The surface covered by this nanobody was mostly helical, rich in alanine and glycine, with a short loop and a few charged side chains at its margins. It belonged to a CFEM domain-containing extracellular membrane protein from Trichosporon asahii var. asahii. All structures and binding outcomes here came from computation, and none was measured.

Target sequence: MKTVFALAAIAAAAGVSAQVDASQINGCVKDCVFQTAKNVGCYNEADPTGSVNCICGDKRGDFTGQAAGCISGGCADQLAGAPALLDKLCNEGLKDGHW

Starting nanobody: QVQLQESGGGLVQAGGSLRLSCAASGSLSNVYIIGWYRQAPGKQRELVAAIIIGGKIVYANSVKGRFTISRDNAANTVYLQMNSLKPEDTAVYYCNVVLMVSRTRSDNYWGQGTQVTVSS

Modelled complex:
């Protein structure tokens, strides 16, 4: 007899502290993140973790506003969830340092 | 904690108008997005109109020129004026507010929805 509680607890523990898995980000939102990171001077293809640190530092206000503009233009259905994604990215970082 | 209450939905004939209201129970500061989404049966929820951070107003292409979003800060209320309604505008309309409560946290609030039905 499998205990759903035990499986859920393991998954929840990993998910609670898990970094952002860039492969799970909506493709249009991810494109907006890349475009906006370039626009604010934070994009470094060779250093995804450094790009995130730049975005989440002094550039975060500019990034947030410009990303909202991009998302509202191309993937507006994702706009309401974008701040929570940025919160998680800045608080937890990228999984395995990959986009 | 913010609670959102939509009103103004109902049945209207094609070509008619409705004005939706969304009253917030608390003060709205540091707004990331405030606006309206809708969901028709069997479809995904879609943005209708919003005021986003920085003050920019966005509309879905399908409603541009017909719908107008506005906000009354003193009344703590956001409105959607819907003119020239079409049957394809039939949906449940939801008020949405996302607040940036700190540098590392946002809060996302949704109303319970108000039905808009446009008959031909």
């Amino acid at each position: 007899m499998k205990t759903v509680f035990a499986l859920a607890a393991i998954a929840a523990a990993a998910g609670v502290s898990a970094q952002v898995d860039a492969s799970q980000i909506n493709g249009c939102v991810k494109d907006c993140v890349f475009q906006t990171a370039k626009n604010v001077g934070c994009y470094n293809e060779a250093d995804p973790t450094g790009s995130v640190n730049c975005i989440c530092g002094d550039k975060r206000g500019d990034f947030t506003g410009q990303a909202a503009g991009c998302i509202s233009g191309g993937c507006a259905d994702q706009l309401a969830g974008a701040p929570a994604l940025l919160d998680k990215l800045c608080n937890e970082g990228l999984k395995d340092g990959h986009w | 904690q913010v609670q959102l209450q939509e009103s103004g939905g109902g049945l209207v004939q094609a070509g008619g108008s409705l004005r939706l209201s969304c009253a917030a129970s608390g003060s709205l500061s540091n707004v990331y997005i405030i606006g309206w989404y809708r969901q028709a049966p069997g479809k995904q929820r879609e943005l209708v109109a919003a005021i986003i951070i920085g003050g920019k107003i966005v509309y879905a292409n399908s409603v541009k020129g017909r719908f107008t979003i506005s906000r009354d800060n003193a009344a703590n209320t956001v409105y959607l004026q819907m003119n020239s309604l079409k049957p394809e505008d039939t949906a449940v309309y939801y008020c949405n507010v996302v607040l940036m409560v700190s540098r590392t946290r946002s809060d996302n609030y949704w109303g319970q929805g108000t039905q808009v039905t446009v008959s031909s």

Residues are numbered sequentially along each chain, without an antibody numbering scheme. Every replacement was made in the binder, and each mutant was compared with the working design, the best one up to that point.

## Mutant 1: M100T+N108F

Relative to the starting design, M100T+N108F was predicted to strongly disfavor complex formation. In the binder's CDR3, M100 had rested against target T64, and N108 had hydrogen-bonded to the backbone of target A80. Threonine has less reach than methionine, and phenylalanine cannot make that bond. The mutant had no reliable pose, and either replacement could have been responsible.

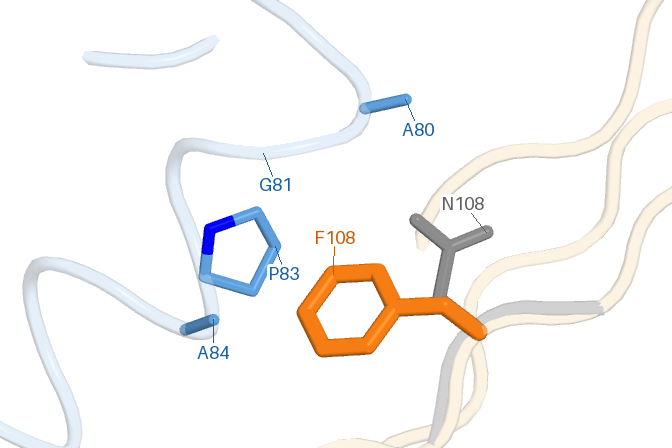
N108F near target A80, G81, P83 and A84, with the mutant laid onto the earlier pose (old side chain gray, new one orange, target residues blue). Throughout, dashed lines are the polar contacts of just the one model drawn; the text follows the consensus of the predictions, so the two can differ.

## Mutant 2: V58Q

The computed binding call for V58Q was a gain. Valine at this CDR2 position had touched target S72, and the longer glutamine reached G73 as well. The pose shifted: binder L47 met target L79, I52 met G65, and K56 bonded to the backbone of G69, while Y37 lost its bond to A80. The benefit may have come from this reseating as much as from glutamine itself. V58Q entered the working design.

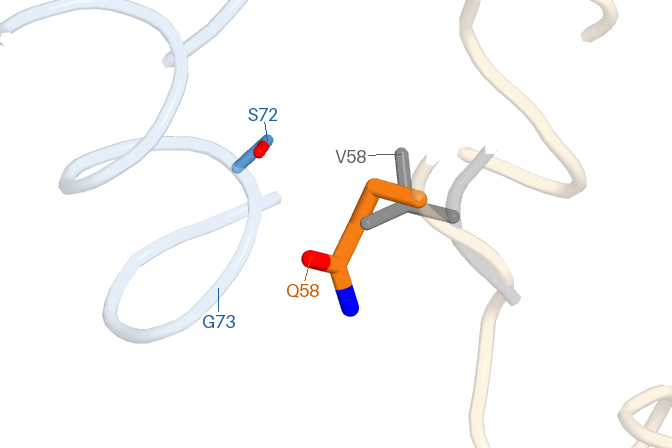
V58Q beside target S72 and G73.

## Mutant 3: A50S+T104S

A50S+T104S produced far looser predicted binding than the working design, with no dependable pose. Binder A50, in CDR2, had only grazed target L79. T104, in CDR3, had lain against target C90 and N91, bonding to N91 through both backbone and side chain. Losing threonine's methyl group or placing a hydroxyl beside leucine could each have been costly.

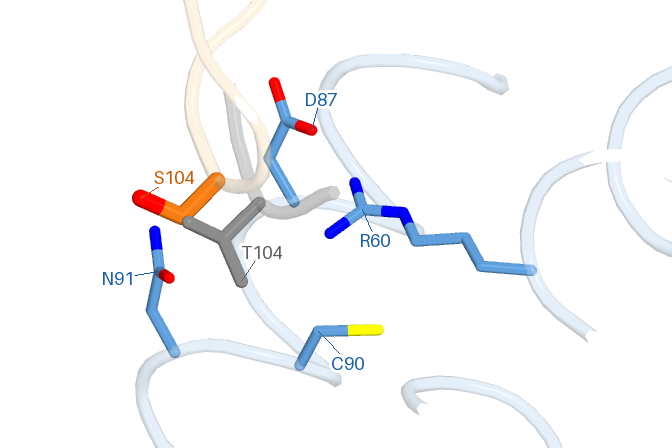
T104S with target R60, D87, C90 and N91.

## Mutant 4: S106D

With S106D applied, modelled binding was sharply reduced. Binder S106, in CDR3, had hydrogen-bonded to target D87 through its backbone and its hydroxyl. The mutant could not be placed reliably, plausibly because aspartate removed a hydrogen-bond donor and set one negative charge against another.

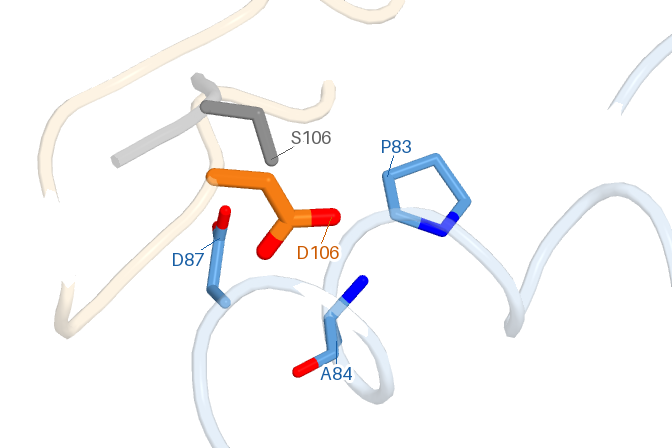
S106D near target P83, A84 and D87, with the mutant laid onto the earlier pose.

## Mutant 5: S106G

S106G was predicted to make the nanobody a much looser binder, again without a trustworthy pose. Glycine brings neither charge nor bulk, so repulsion could not be the whole story at this position. The missing hydroxyl for target D87, perhaps with added loop flexibility, was the likely cause.

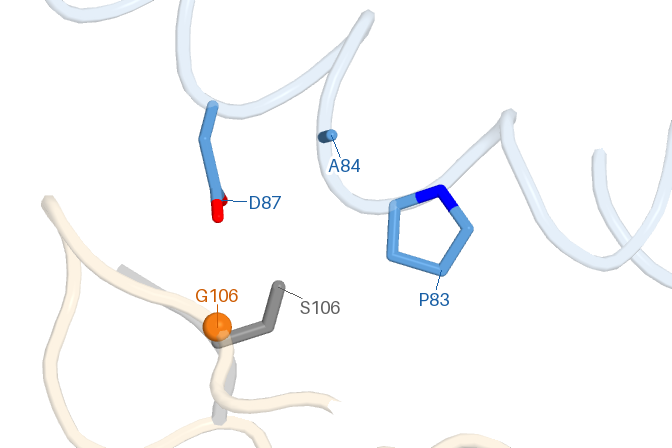
S106G near target P83, A84 and D87, with the mutant laid onto the earlier pose.

## Mutant 6: A50W

Relative to the working design, A50W was computed to heavily disfavor complex formation. The binder's alanine had made only slight contact with target L79, but slight contact need not mean spare room. No convincing pose emerged, suggesting that tryptophan was too large for the space.

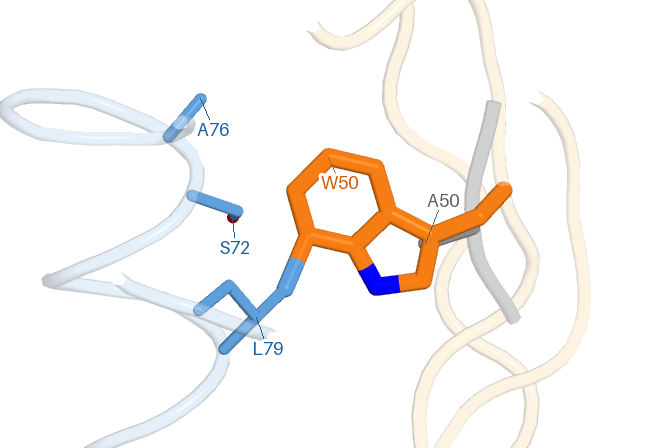
A50W with target S72, A76 and L79.

## Mutant 7: R105N

The predicted binding call for R105N was a loss. In CDR3, arginine had just brushed target D87, and asparagine brushed both D87 and N91. Such faint contacts did not explain the result, although a positive charge near the acidic D87 may have helped from a distance.

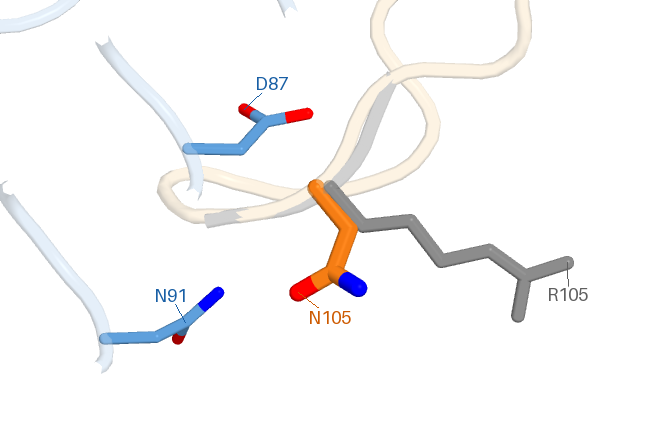
R105N beside target D87 and N91.

## Mutant 8: Y32F+S106F

Y32F+S106F produced much looser modelled binding and no reliable pose. Binder Y32, in CDR1, had spread across target T64, A68 and P83, and phenylalanine kept its ring without the hydroxyl. S106F exchanged the hydroxyl that bonded to target D87 for a bulky ring. Given the earlier results at 106, that might have sufficed, leaving the effect of Y32F unknown.

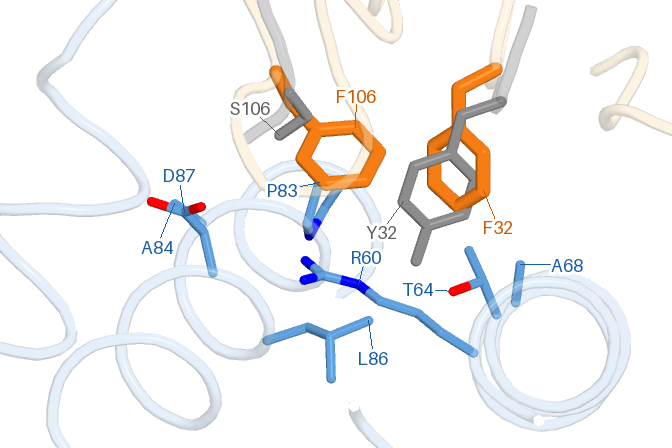
Y32F+S106F with target R60, T64, A68, P83, A84, L86 and D87.

## Mutant 9: I52P+R105L

With I52P+R105L applied, binding was expected to be greatly reduced, and the pose became uncertain. Binder I52, in CDR2, had leaned on target G65 and A68, while R105 had skimmed D87. Proline could have distorted the CDR2 backbone, and leucine removed the charge near D87. Their effects could not be separated.

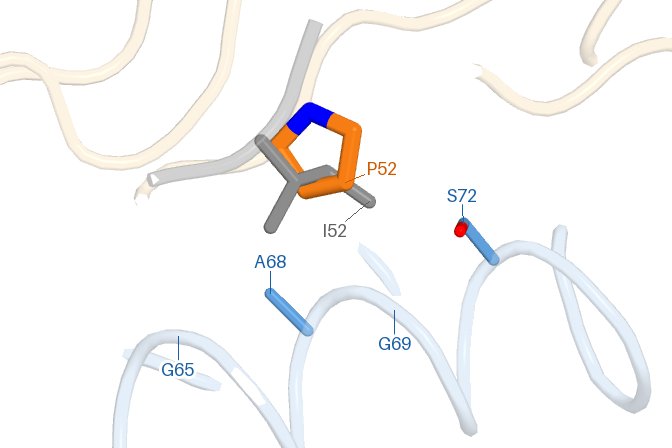
I52P with target G65, A68, G69 and S72.

## Mutant 10: I33A+M100L

I33A+M100L made the nanobody a tighter binder in the prediction. In CDR1, alanine kept isoleucine's contact with target L79. Binder M100 had pressed on target R60 and T64, whereas leucine only grazed T64 and P83. Elsewhere, binder Y32 gained L79 and I52 gained S72 and L79, while the L47–L79, I52–G65 and K56–G69 contacts disappeared.

Trimming the side chains may have let their neighbors settle around target L79, though neither replacement could be credited alone. Both were carried forward.

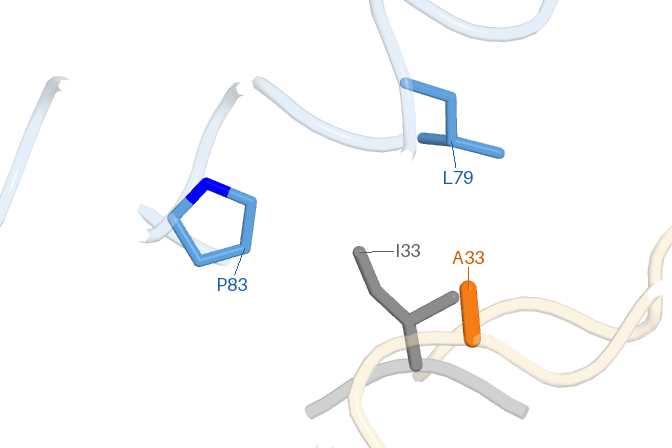
I33A beside target L79 and P83.

## Mutant 11: V98P+R105E

Relative to the working design, V98P+R105E was predicted to strongly disfavor complex formation, leaving no credible pose. Binder V98, at the base of CDR3, had sat against target A80 and P83, and R105 had lightly touched D87. Proline removes a backbone hydrogen-bond donor, and glutamate would bring a like charge toward D87. Either could have unsettled the loop.

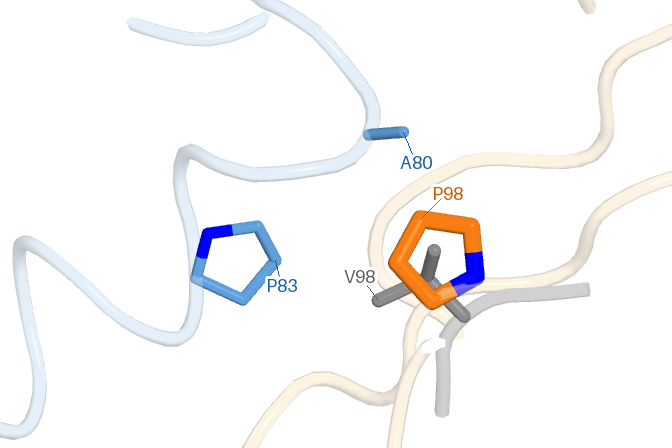
V98P beside target A80 and P83.

## Mutant 12: I52L+D107A

The modelled binding call for I52L+D107A was a gain. Binder I52 had contacted target A68, S72 and L79, and leucine kept only S72 and L79. Position 107, in CDR3, had no persistent target contact before or after. The contacts thus offered no clear explanation, though a better-fitting leucine or less negative charge on the loop facing D87 might have helped. Both replacements joined the working design.

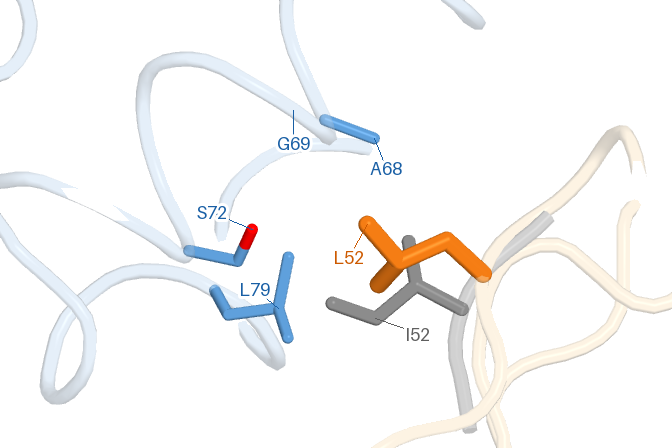
I52L with target A68, G69, S72 and L79.

## Mutant 13: Y32N+L52F

Y32N+L52F produced far looser computed binding, with no settled pose. Binder Y32 had covered target T64, A68, L79 and P83, a largely nonpolar patch that a small, polar asparagine would cover poorly. L52 had fitted against target S72 and L79, where phenylalanine might have been crowded. This pair alone could not show which mattered.

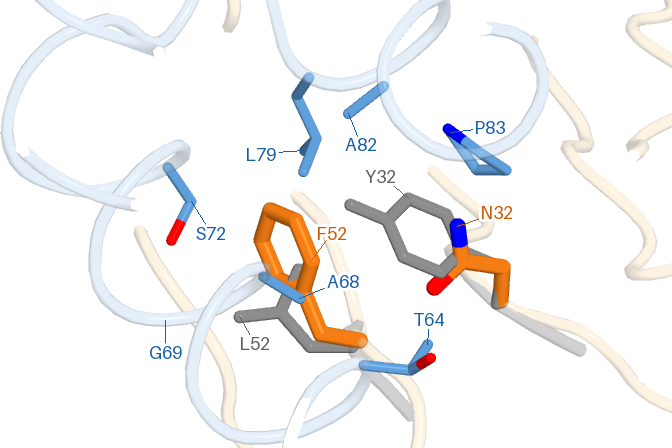
Y32N+L52F with target T64, A68, G69, S72, L79, A82 and P83, the mutant laid onto the earlier pose.

## Mutant 14: S106T

With S106T applied, predicted binding was reduced. Threonine kept serine's contact with target P83 and the backbone bond to D87, but lost the side-chain bond to D87. Binder V98 left P83, N108 lost its bond to A80, T104 gained contact with N91, and R103 came near the like-charged target R60. The extra methyl group apparently disturbed the loop, so simply having a hydroxyl was not enough.

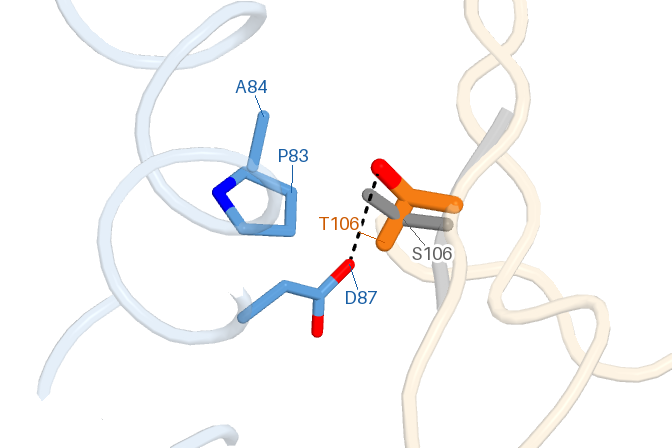
S106T beside target P83, A84 and D87.

## Mutant 15: S106D

S106D, now in the updated working design, was predicted to give a much looser binder. This time a pose emerged, in which aspartate held none of serine's contacts with target P83 and D87. Binder R103 and T104 lost their backbone bonds to target R60 and N91. L52 traded L79 for A68, while Y32 met A82 and I53 met T64. These new contacts did not compensate for what looked like CDR3 being pushed away from D87.

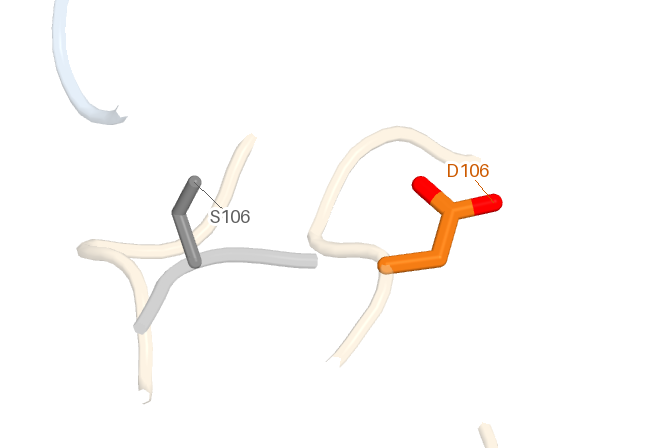
S106D with the old binder laid onto the new pose, where no target residue is close enough to be drawn.

## Mutant 16: N96Q+R103K

Relative to the working design, N96Q+R103K was computed to greatly disfavor complex formation, and no firm pose was found. In CDR3, N96 had made glancing contact with target A80. R103 had bonded to the backbone of target G57 through its side chain, and to R60 through its own backbone. Lysine keeps the charge but lacks arginine's reach and spread of donors. The longer glutamine could also have crowded A80.

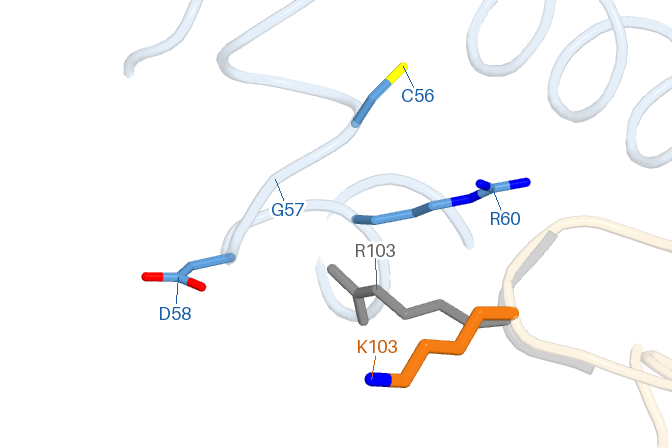
R103K with target C56, G57, D58 and R60.

## Mutant 17: L52F

The predicted binding call for L52F was a large loss. Leucine's fit against target S72 and L79 gave way to an uncertain pose, probably because the rigid ring was too bulky there. Since this replacement did so much alone, mutant 13 could not be taken as evidence against Y32N.

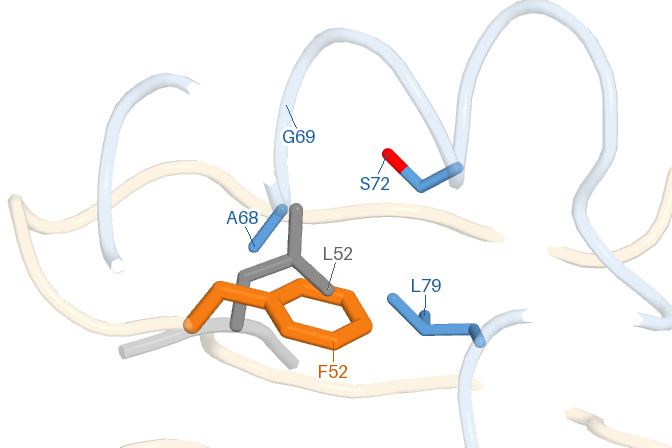
L52F with target A68, G69, S72 and L79.

## Mutant 18: Y32L+R103K

Y32L+R103K produced much looser modelled binding, without a dependable pose. Leucine offers less surface than binder Y32 had laid across target T64, A68, L79 and P83, and lysine may not have reproduced R103's bond to G57. R103K was common to this mutant and mutant 16, which made it a suspect, but it was never tested alone.

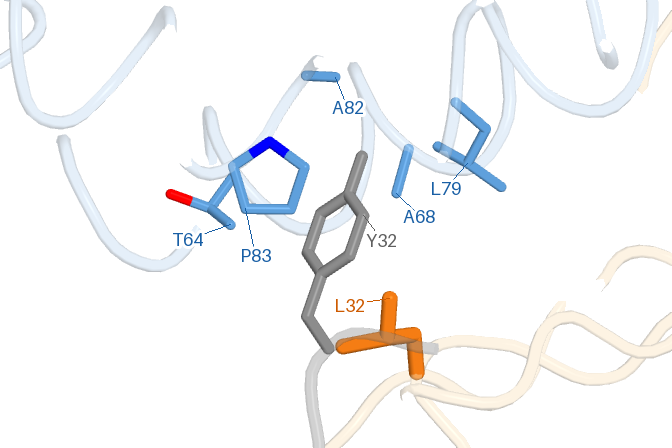
Y32L with target T64, A68, L79, A82 and P83.

## The resulting design and the target's preferences

The best design overall was mutant 12, carrying I33A+I52L+V58Q+M100L+D107A. Its predicted binding was far better than that of the starting nanobody, and its interface was modelled with confidence.

Final sequence: QVQLQESGGGLVQAGGSLRLSCAASGSLSNVYAIGWYRQAPGKQRELVAAILIGGKIQYANSVKGRFTISRDNAANTVYLQMNSLKPEDTAVYYCNVVLLVSRTRSANYWGQGTQVTVSS

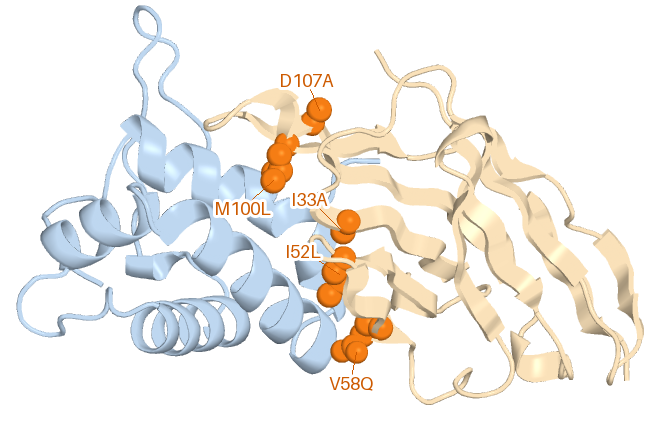
The whole final complex, with the target pale blue, the binder pale orange and the side chains that differ from the start as orange spheres.

The predictions favored a close, mostly nonpolar fit over the target's helices. Binder Y32 spanned T64, A68, L79 and P83, A33 and L52 joined it around L79, L47 covered A76, and V98 covered A80 and P83. Modest aliphatic side chains suited positions 33, 52 and 100, although those gains came in pairs, as did alanine at 107. Glutamine at 58, against target S72, was the only replacement to improve predicted binding by itself.

They also favored keeping the hydrogen bonds of CDR3: R103 to target G57 and R60, T104 to N91, S106 to D87, and N108 to A80. The evidence was firmest for serine at 106, where every alternative fared worse, and arginine was preferred to asparagine at 105. Y32, V98, R103, T104 and N108 were changed only in pairs, so their individual importance remained an inference.

The predictions argued for avoiding large rings at binder positions 50 and 52, an acidic side chain facing target D87, and loss of the positive charge at 105. More tentatively, they also discouraged proline at 52 or 98 and lysine at 103.